# Fitting a minibinder to a helical face of Rpo6

The surface covered by this 72-residue minibinder lay across two helices of Rpo6, a DNA-directed RNA polymerase subunit from Nitrososphaerota. It was largely nonpolar, with charged and polar residues around its margins, and the binder met it with four strands and their neighboring loops.

Target sequence: MNKEENKEEFKIEVGPSKLTRFERAKIIGSRSLQISLGAPAFIKIPKDINDPIHVAIKELAAGSVPLSIRRAYPNGKSQNIPIEKLL

Starting binder: MYEIKDVEKKLKKLGLKYIYMPELRLFLVDVDNDEAKKELKKFARKIIREGLKVPILIAFDDEIELISSSNN

Co-folded model of the target and the binder:
């Protein structure tokens, strides 16, 4: 028996188990845009930060970005993966 | 005077993969070597000094670095 009953619920079937370098950049870009359009941030925003790009950077560092990414093989098979599963 | 296309030209000259987001006037840059990172940062600081307000997000190794006018 496992020490914990359900340790893993989600299987990554496309690509590596962690975010790639450029995936992190794209997530920050997309989240920055959402925040610039009025989406609430899911971190406590430091007083010296007032732009959506820095907020998104801090959100990703905290693991609090509420997004999924889509990965696809060239043959069209794809998977939507919540970002928290790739941290 | 620098323009957005000058940034694209520099990135292509360095052989770097990038996306430009017009909505944020933001460049997302995938940097795969330390020499290119140093050159891009030098260029980014230069264009900010010359008045171009275009943030550049640099993804290198496990790091994210934003070069912008608000960043110094």
């Amino acid at each position: 028996m496992n020490k914990e009953e359900n340790k893993e619920e989600f299987k990554i079937e496309v690509g590596p188990s962690k975010l790639t370098r450029f995936e992190r950049a794209k997530i920050i870009g997309s989240r920055s845009l959402q925040i610039s359009l009025g989406a609430p941030a899911f971190i406590k925003i430091p007083k010296d930060i007032n732009d959506p790009i820095h907020v998104a950077i801090k959100e990703l560092a905290a693991g609090s970005v509420p997004l999924s990414i889509r990965r696809a093989y060239p043959n069209g098979k794809s998977q939507n993966i919540p970002i928290e599963k790739l941290l | 005077m620098y323009e957005i296309k000058d940034v694209e030209k520099k990135l292509k000259k360095l052989g770097l993969k990038y996306i430009y987001m017009p909505e944020l006037r933001l460049f997302l840059v995938d940097v795969d070597n330390d020499e290119a990172k140093k050159e891009l940062k030098k260029f980014a600081r230069k264009i900010i000094r010359e008045g171009l307000k275009v943030p550049i997000l640099i993804a290198f190794d496990d790091e994210i670095e934003l070069i912008s006018s608000s960043n110094n």

All structures and binding effects described here were inferred by computation, and none was observed experimentally. Each round edited the baseline, meaning the best design up to that point, and was compared with it.

## The sheet face and its flanking loops

Round 1 made L28A in the binder's second strand, where Leu28 rested against target Ala25 and Gly29. Predicted affinity fell sharply, and no reliable binding arrangement emerged. Alanine and glycine leave a shallow hollow on a helix, and a lone methyl group was probably too short to fill it.

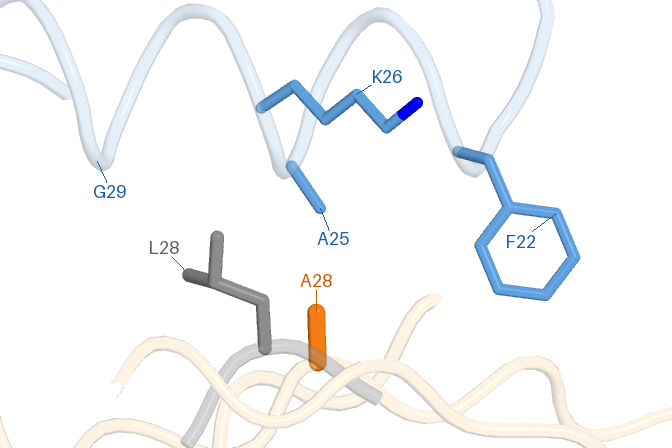
The L28A edit, with the old side chain in gray, the new one in orange, and target Phe22, Ala25, Lys26 and Gly29 in blue. Dashes in these pictures mark polar contacts in a single prediction; the text counts only contacts that most of the models share.

In round 2, L24D replaced a loop leucine that touched target Ser32 and Leu33. The edit was computed to be highly unfavorable. The binder's placement became uncertain, plausibly because a carboxylate is costly to strip of water and gains little beside a leucine.

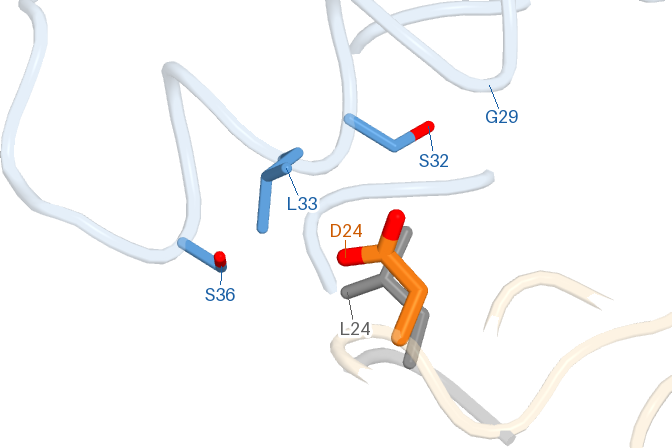
L24D overlaid on the baseline pose, near target Ser32 and Leu33.

Round 3 tried M21D in the first strand, where binder Met21 covered target Gly29 and Leu33. This was expected to reduce affinity greatly. No dependable complex was obtained, and the likely cause was trading a long, pliable, nonpolar side chain for a short charged one.

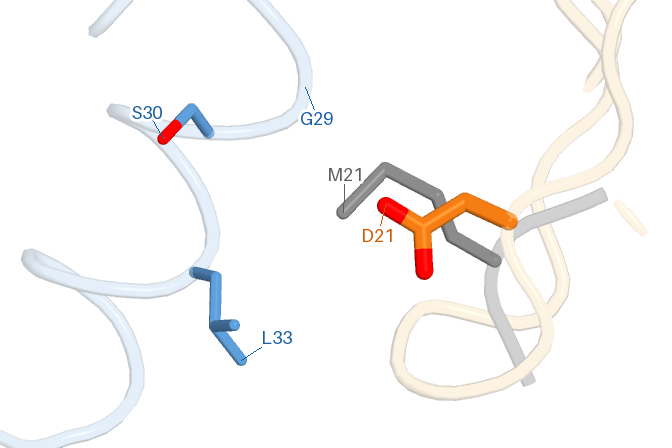
M21D beside target Gly29, Ser30 and Leu33.

Binder Leu57, on the third strand, sat against target Ala25, Ile28 and Ile57 and became methionine in round 4 (L57M). Predicted affinity fell steeply, leaving no well-defined pose. Methionine is also hydrophobic, so leucine's branched shape and lower flexibility may have been what mattered.

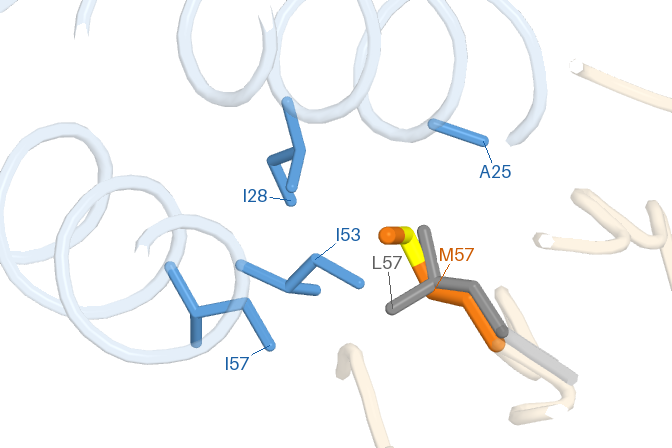
L57M among target Ala25, Ile28, Ile53 and Ile57.

Round 5 moved to the binder's tail with N71T, replacing an asparagine hydrogen-bonded to target His54. Predicted affinity was essentially unchanged, and the edit was not kept. Thr71 made no persistent contact, suggesting that the bond was worth little, as is common where water can substitute.

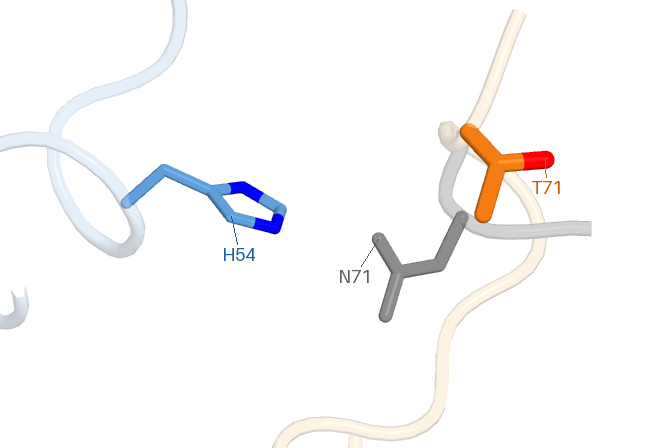
N71T next to target His54.

Round 6 introduced L28E at the leucine over target Ala25 and Gly29. It was computed to be strongly unfavorable, and the binder could not be placed with confidence. Glutamate had more reach than alanine, but presumably brought an unpaired charge into a nonpolar hollow.

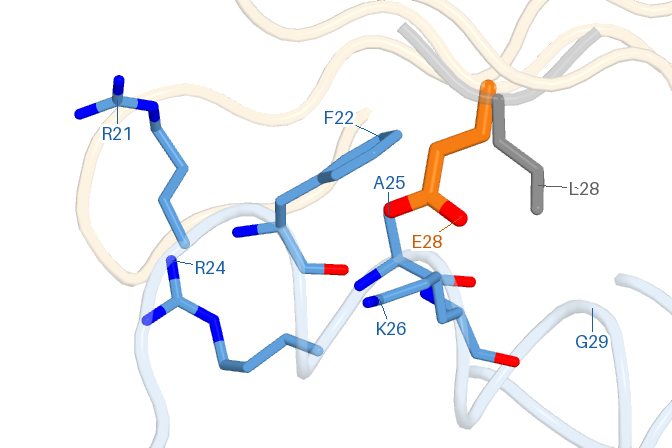
L28E superimposed on the baseline pose, with target Phe22, Ala25 and Gly29.

Round 7 combined L28H at that same site with D30N, where binder Asp30 formed a salt bridge to target Arg21 and touched target Phe22. Together they were expected to reduce affinity severely. There was no trustworthy pose to inspect. A polar ring in the hollow, the missing negative charge, or both could have been responsible.

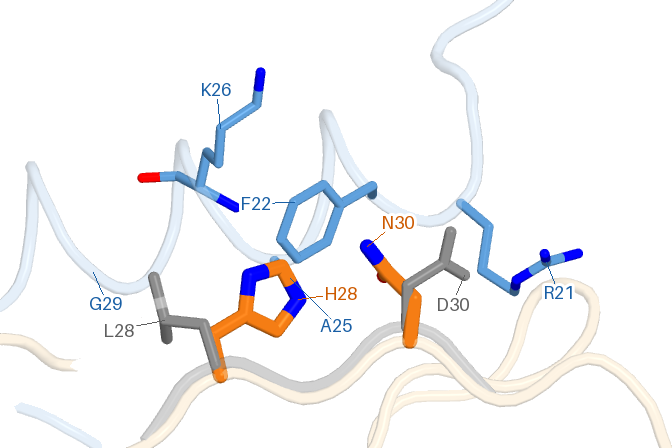
L28H and D30N overlaid on the baseline pose, near target Arg21, Phe22, Ala25 and Gly29.

In round 8, L28V shortened the leucine facing target Ala25 and Gly29 by one carbon. Predicted affinity fell a long way. Val28 touched target Phe22 and Ala25 but missed Gly29. Binder Ile64 gained contact with target Ala25, while binder Leu57 and Leu66 both left target Ile57. Taken with the other replacements, this suggested that the position needed leucine's reach as well as its nonpolar character.

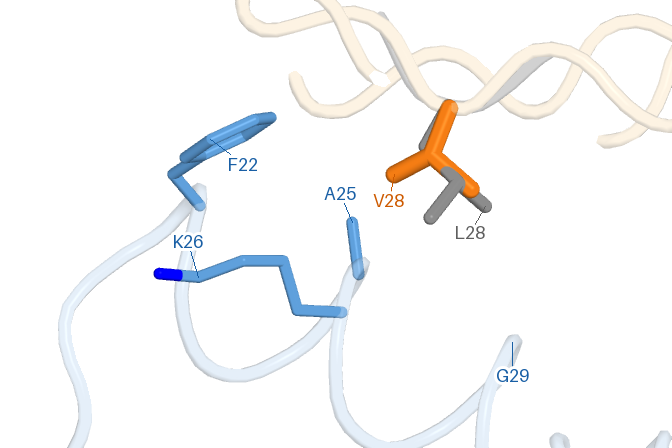
L28V facing target Phe22, Ala25, Lys26 and Gly29.

## The rim and the fourth strand

Round 9 paired two loop edits, K17F and L24H. Binder Lys17 had lain against target Phe22, and binder Leu24 against target Ser32 and Leu33. The pair was computed to be very unfavorable and gave no settled pose. As with aspartate, a more polar residue at binder position 24 may have suited that patch poorly, although K17F could also have contributed.

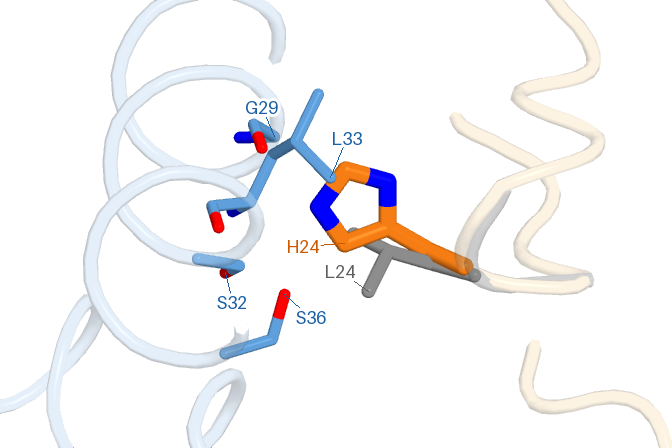
L24H placed on the baseline pose, beside target Ser32 and Leu33.

Round 10 brought D30Q and I64L, changing the salt-bridge partner of target Arg21 and a fourth-strand isoleucine that met target Ile28 and Ile57. Predicted affinity fell heavily, and the binding geometry was unresolved. Glutamine cannot form a salt bridge and leucine branches differently from isoleucine, but these effects could not be separated.

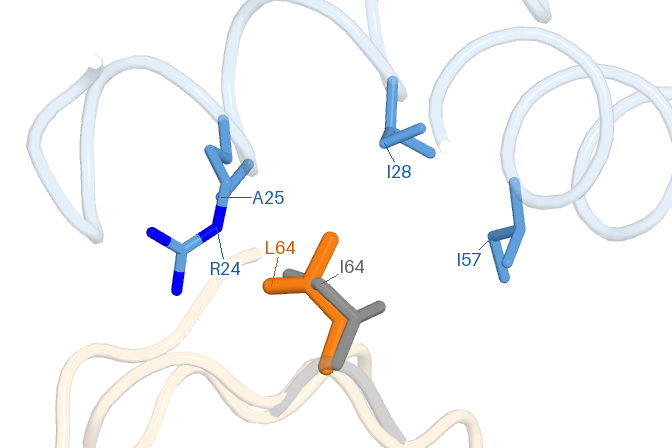
I64L near target Arg24, Ala25, Ile28 and Ile57.

In round 11, D30Y and D61W replaced the aspartate paired with target Arg21 and a loop aspartate linked to target Arg24 by a backbone hydrogen bond. This combination was expected to reduce affinity drastically. No convincing complex emerged. Removing negative charge beside the arginines and adding bulky rings were both plausible causes.

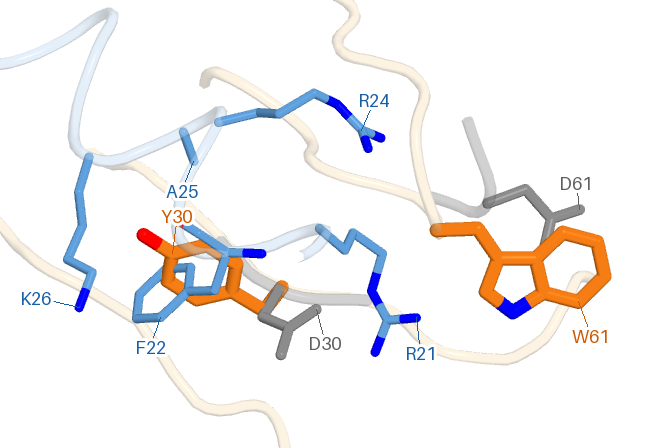
D30Y and D61W overlaid on the baseline pose, with target Arg21, Phe22 and Arg24.

Round 12 joined I64V, at the residue touching target Ile28 and Ile57, with S70Y, at a tail serine that only grazed target His54. Predicted affinity rose, and both edits entered the baseline. Val64 kept the isoleucine's partners and Tyr70 lay against target Asp51, though binder Leu66 lost touch with target Ile57. The tyrosine may have covered useful extra surface, or valine may have fitted more easily; neither was tested alone.

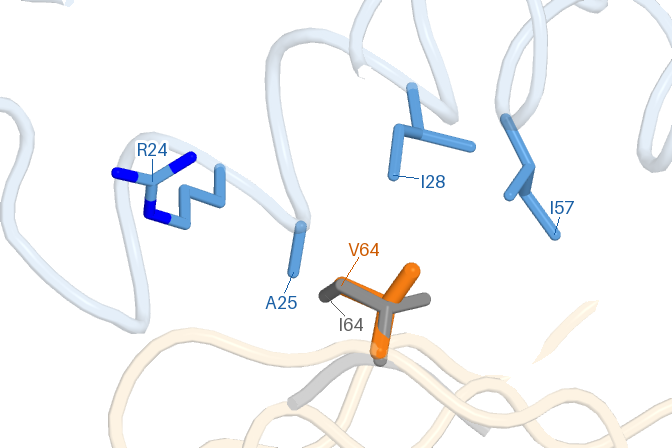
I64V with target Arg24, Ala25, Ile28 and Ile57.

Round 13 applied V64D to the new valine, still seated on target Ile28 and Ile57. The change was computed to be deeply unfavorable, with no reliable placement of the binder. Aspartate is close to valine in size, so burying its charge against isoleucines was the likelier problem.

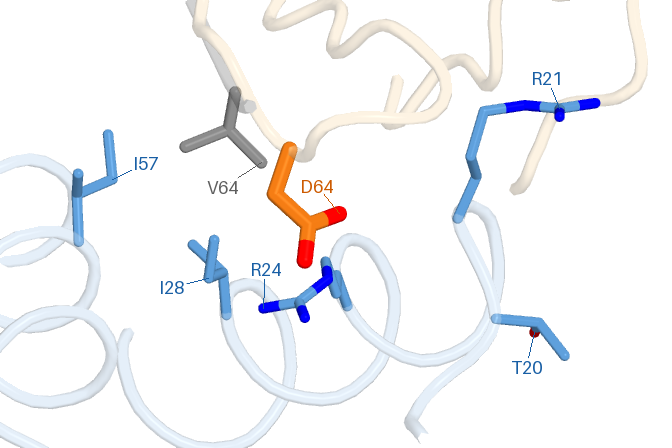
V64D superimposed on the baseline pose, near target Arg24, Ile28 and Ile57.

## Around the third strand and behind the sheet

Round 14 made P55H, replacing a third-strand proline in contact with target Ile53. The edit was expected to enhance affinity and was carried forward. His55 still touched that isoleucine, and binder Leu66 regained target Ile57. Proline restricts the backbone and lacks an amide hydrogen, so its removal may have let the sheet settle better.

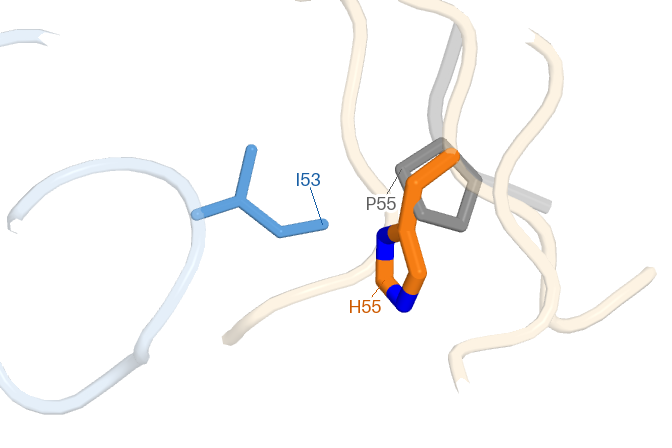
P55H against target Ile53.

Binder Phe60, further along that strand, had only marginal contact with target Arg21 when round 15 introduced F60E. Predicted affinity fell. Glu60 remained just as peripheral and formed no salt bridge. Binder Asp61 lost its backbone hydrogen bond to target Arg24, which now touched binder Val64. The phenylalanine may have helped by supporting the binder's own local structure.

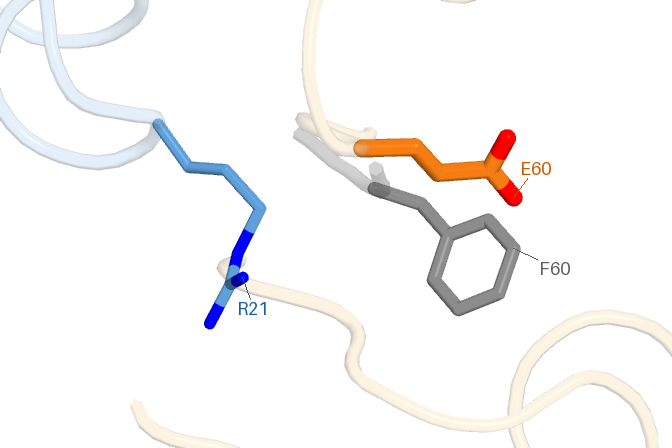
F60E near target Arg21.

Round 16 tested K37Y in the binder's second helix, where the lysine had no lasting contact with the target. It was computed to be favorable and joined the baseline. Tyr37 also stayed off the target, but contacts shifted elsewhere. Binder Ala59 gained a backbone hydrogen bond to target Arg21, and binder Ala59 and Leu28 both met target Phe22. Meanwhile binder Leu28 left target Gly29, binder Leu57 left target Ile57, and binder Asp61 lost its backbone bond to target Arg24. An indirect effect through the fold was possible, but the contacts did not establish a cause.

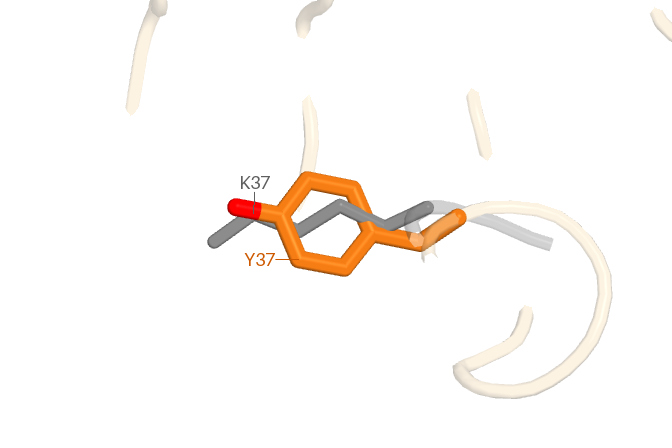
K37Y, with no target residue close enough to be drawn.

Round 17 combined F60R, on the fringe of target Arg21, with L66F, at a fourth-strand leucine touching target Ile53, His54 and Ile57. Predicted affinity fell sharply. Phe66 retained those partners and Arg60 stayed marginal, but binder Val31 and Ala59 lost their backbone hydrogen bonds to target Arg21. Losing Phe60, adding positive charge near that arginine, or enlarging binder residue 66 could each have disturbed this edge.

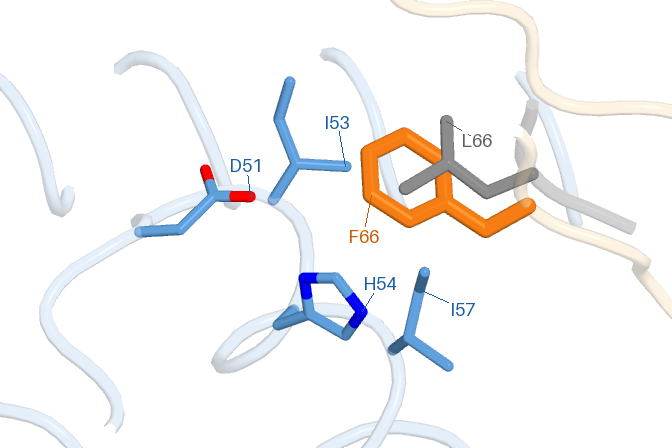
L66F beside target Asp51, Ile53, His54 and Ile57.

Round 18 changed the same phenylalanine and leucine through F60V and L66Y. This pair was expected to reduce affinity, though less severely. Val60 hardly reached target Arg21, while Tyr66 kept the leucine's partners and added packing and a hydrogen bond with target Asp51. However, binder Tyr70 lost target Asp51 and Ile53, and binder Leu57 shifted from target Ala25 to Ile53, among other adjustments. The tyrosines may have competed for one patch, and removing Phe60 may again have carried a cost.

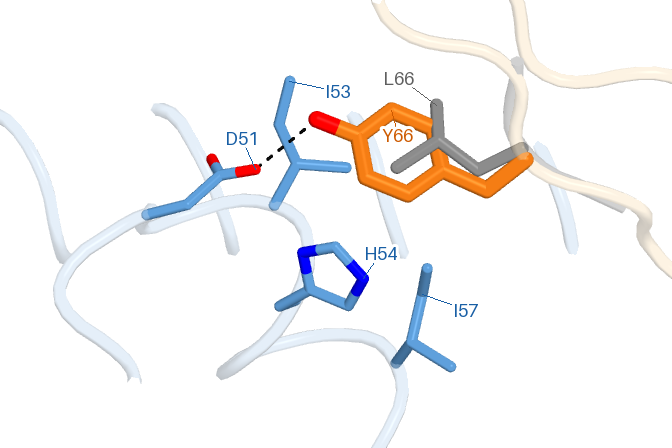
L66Y with target Asp51, Ile53, His54 and Ile57.

In round 19, A59V enlarged an alanine that nestled against target Arg21 and Phe22 and made a backbone hydrogen bond to the arginine. The edit was computed to be strongly unfavorable. Val59 touched target Arg21 and Ala25 without that bond, and binder Val31 lost its own bond to the arginine, although binder Leu28 regained target Gly29. The extra methyl groups probably crowded the arginine away from the binder's backbone.

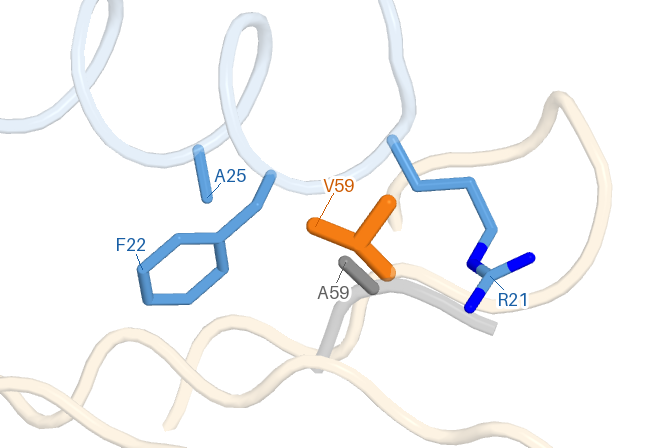
A59V among target Arg21, Phe22 and Ala25.

## The interface as a whole

The best design was the baseline from round 16, carrying K37Y, P55H, I64V and S70Y. Its predicted affinity was far above that of the start, and its interface was modelled with confidence.

Final binder: MYEIKDVEKKLKKLGLKYIYMPELRLFLVDVDNDEAYKELKKFARKIIREGLKVHILIAFDDEVELISSYNN

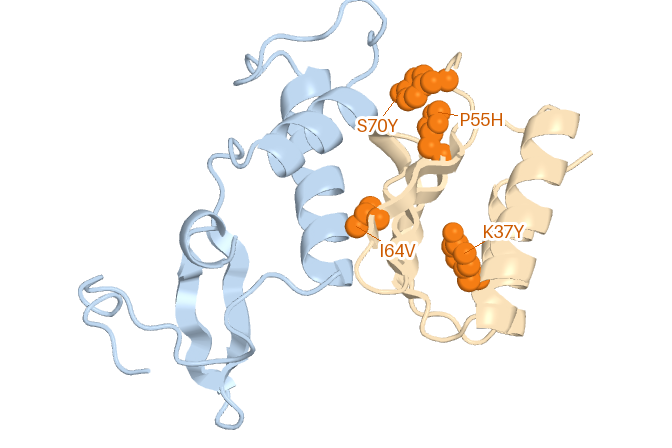
The final complex, with the target in pale blue, the binder in pale orange, and side chains that differ from the start as orange spheres.

Against this face of Rpo6, the predictions favored a closely fitted nonpolar center. On the binder, that meant leucine at positions 28 and 57 around target Ala25, Met21 and Leu24 over target Leu33, and a compact branched residue such as Val64 against target Ile28. Binder His55, Leu66 and Tyr70 covered the region around target Ile53, although the tyrosine's benefit was never separated from that of I64V.

At target Arg21, the predictions favored an acidic partner at binder position 30, though that position was only edited alongside others. They also favored backbone hydrogen bonds from binder Val31 and Ala59, with the latter side chain kept small. Binder Tyr37 and Phe60 were preferred despite little or no direct contact, whereas the hydrogen bond from binder Asn71 appeared dispensable. The changes to avoid, by these predictions, were charge on the nonpolar patches, added bulk beside target Arg21, and even conservative replacements of the central leucines.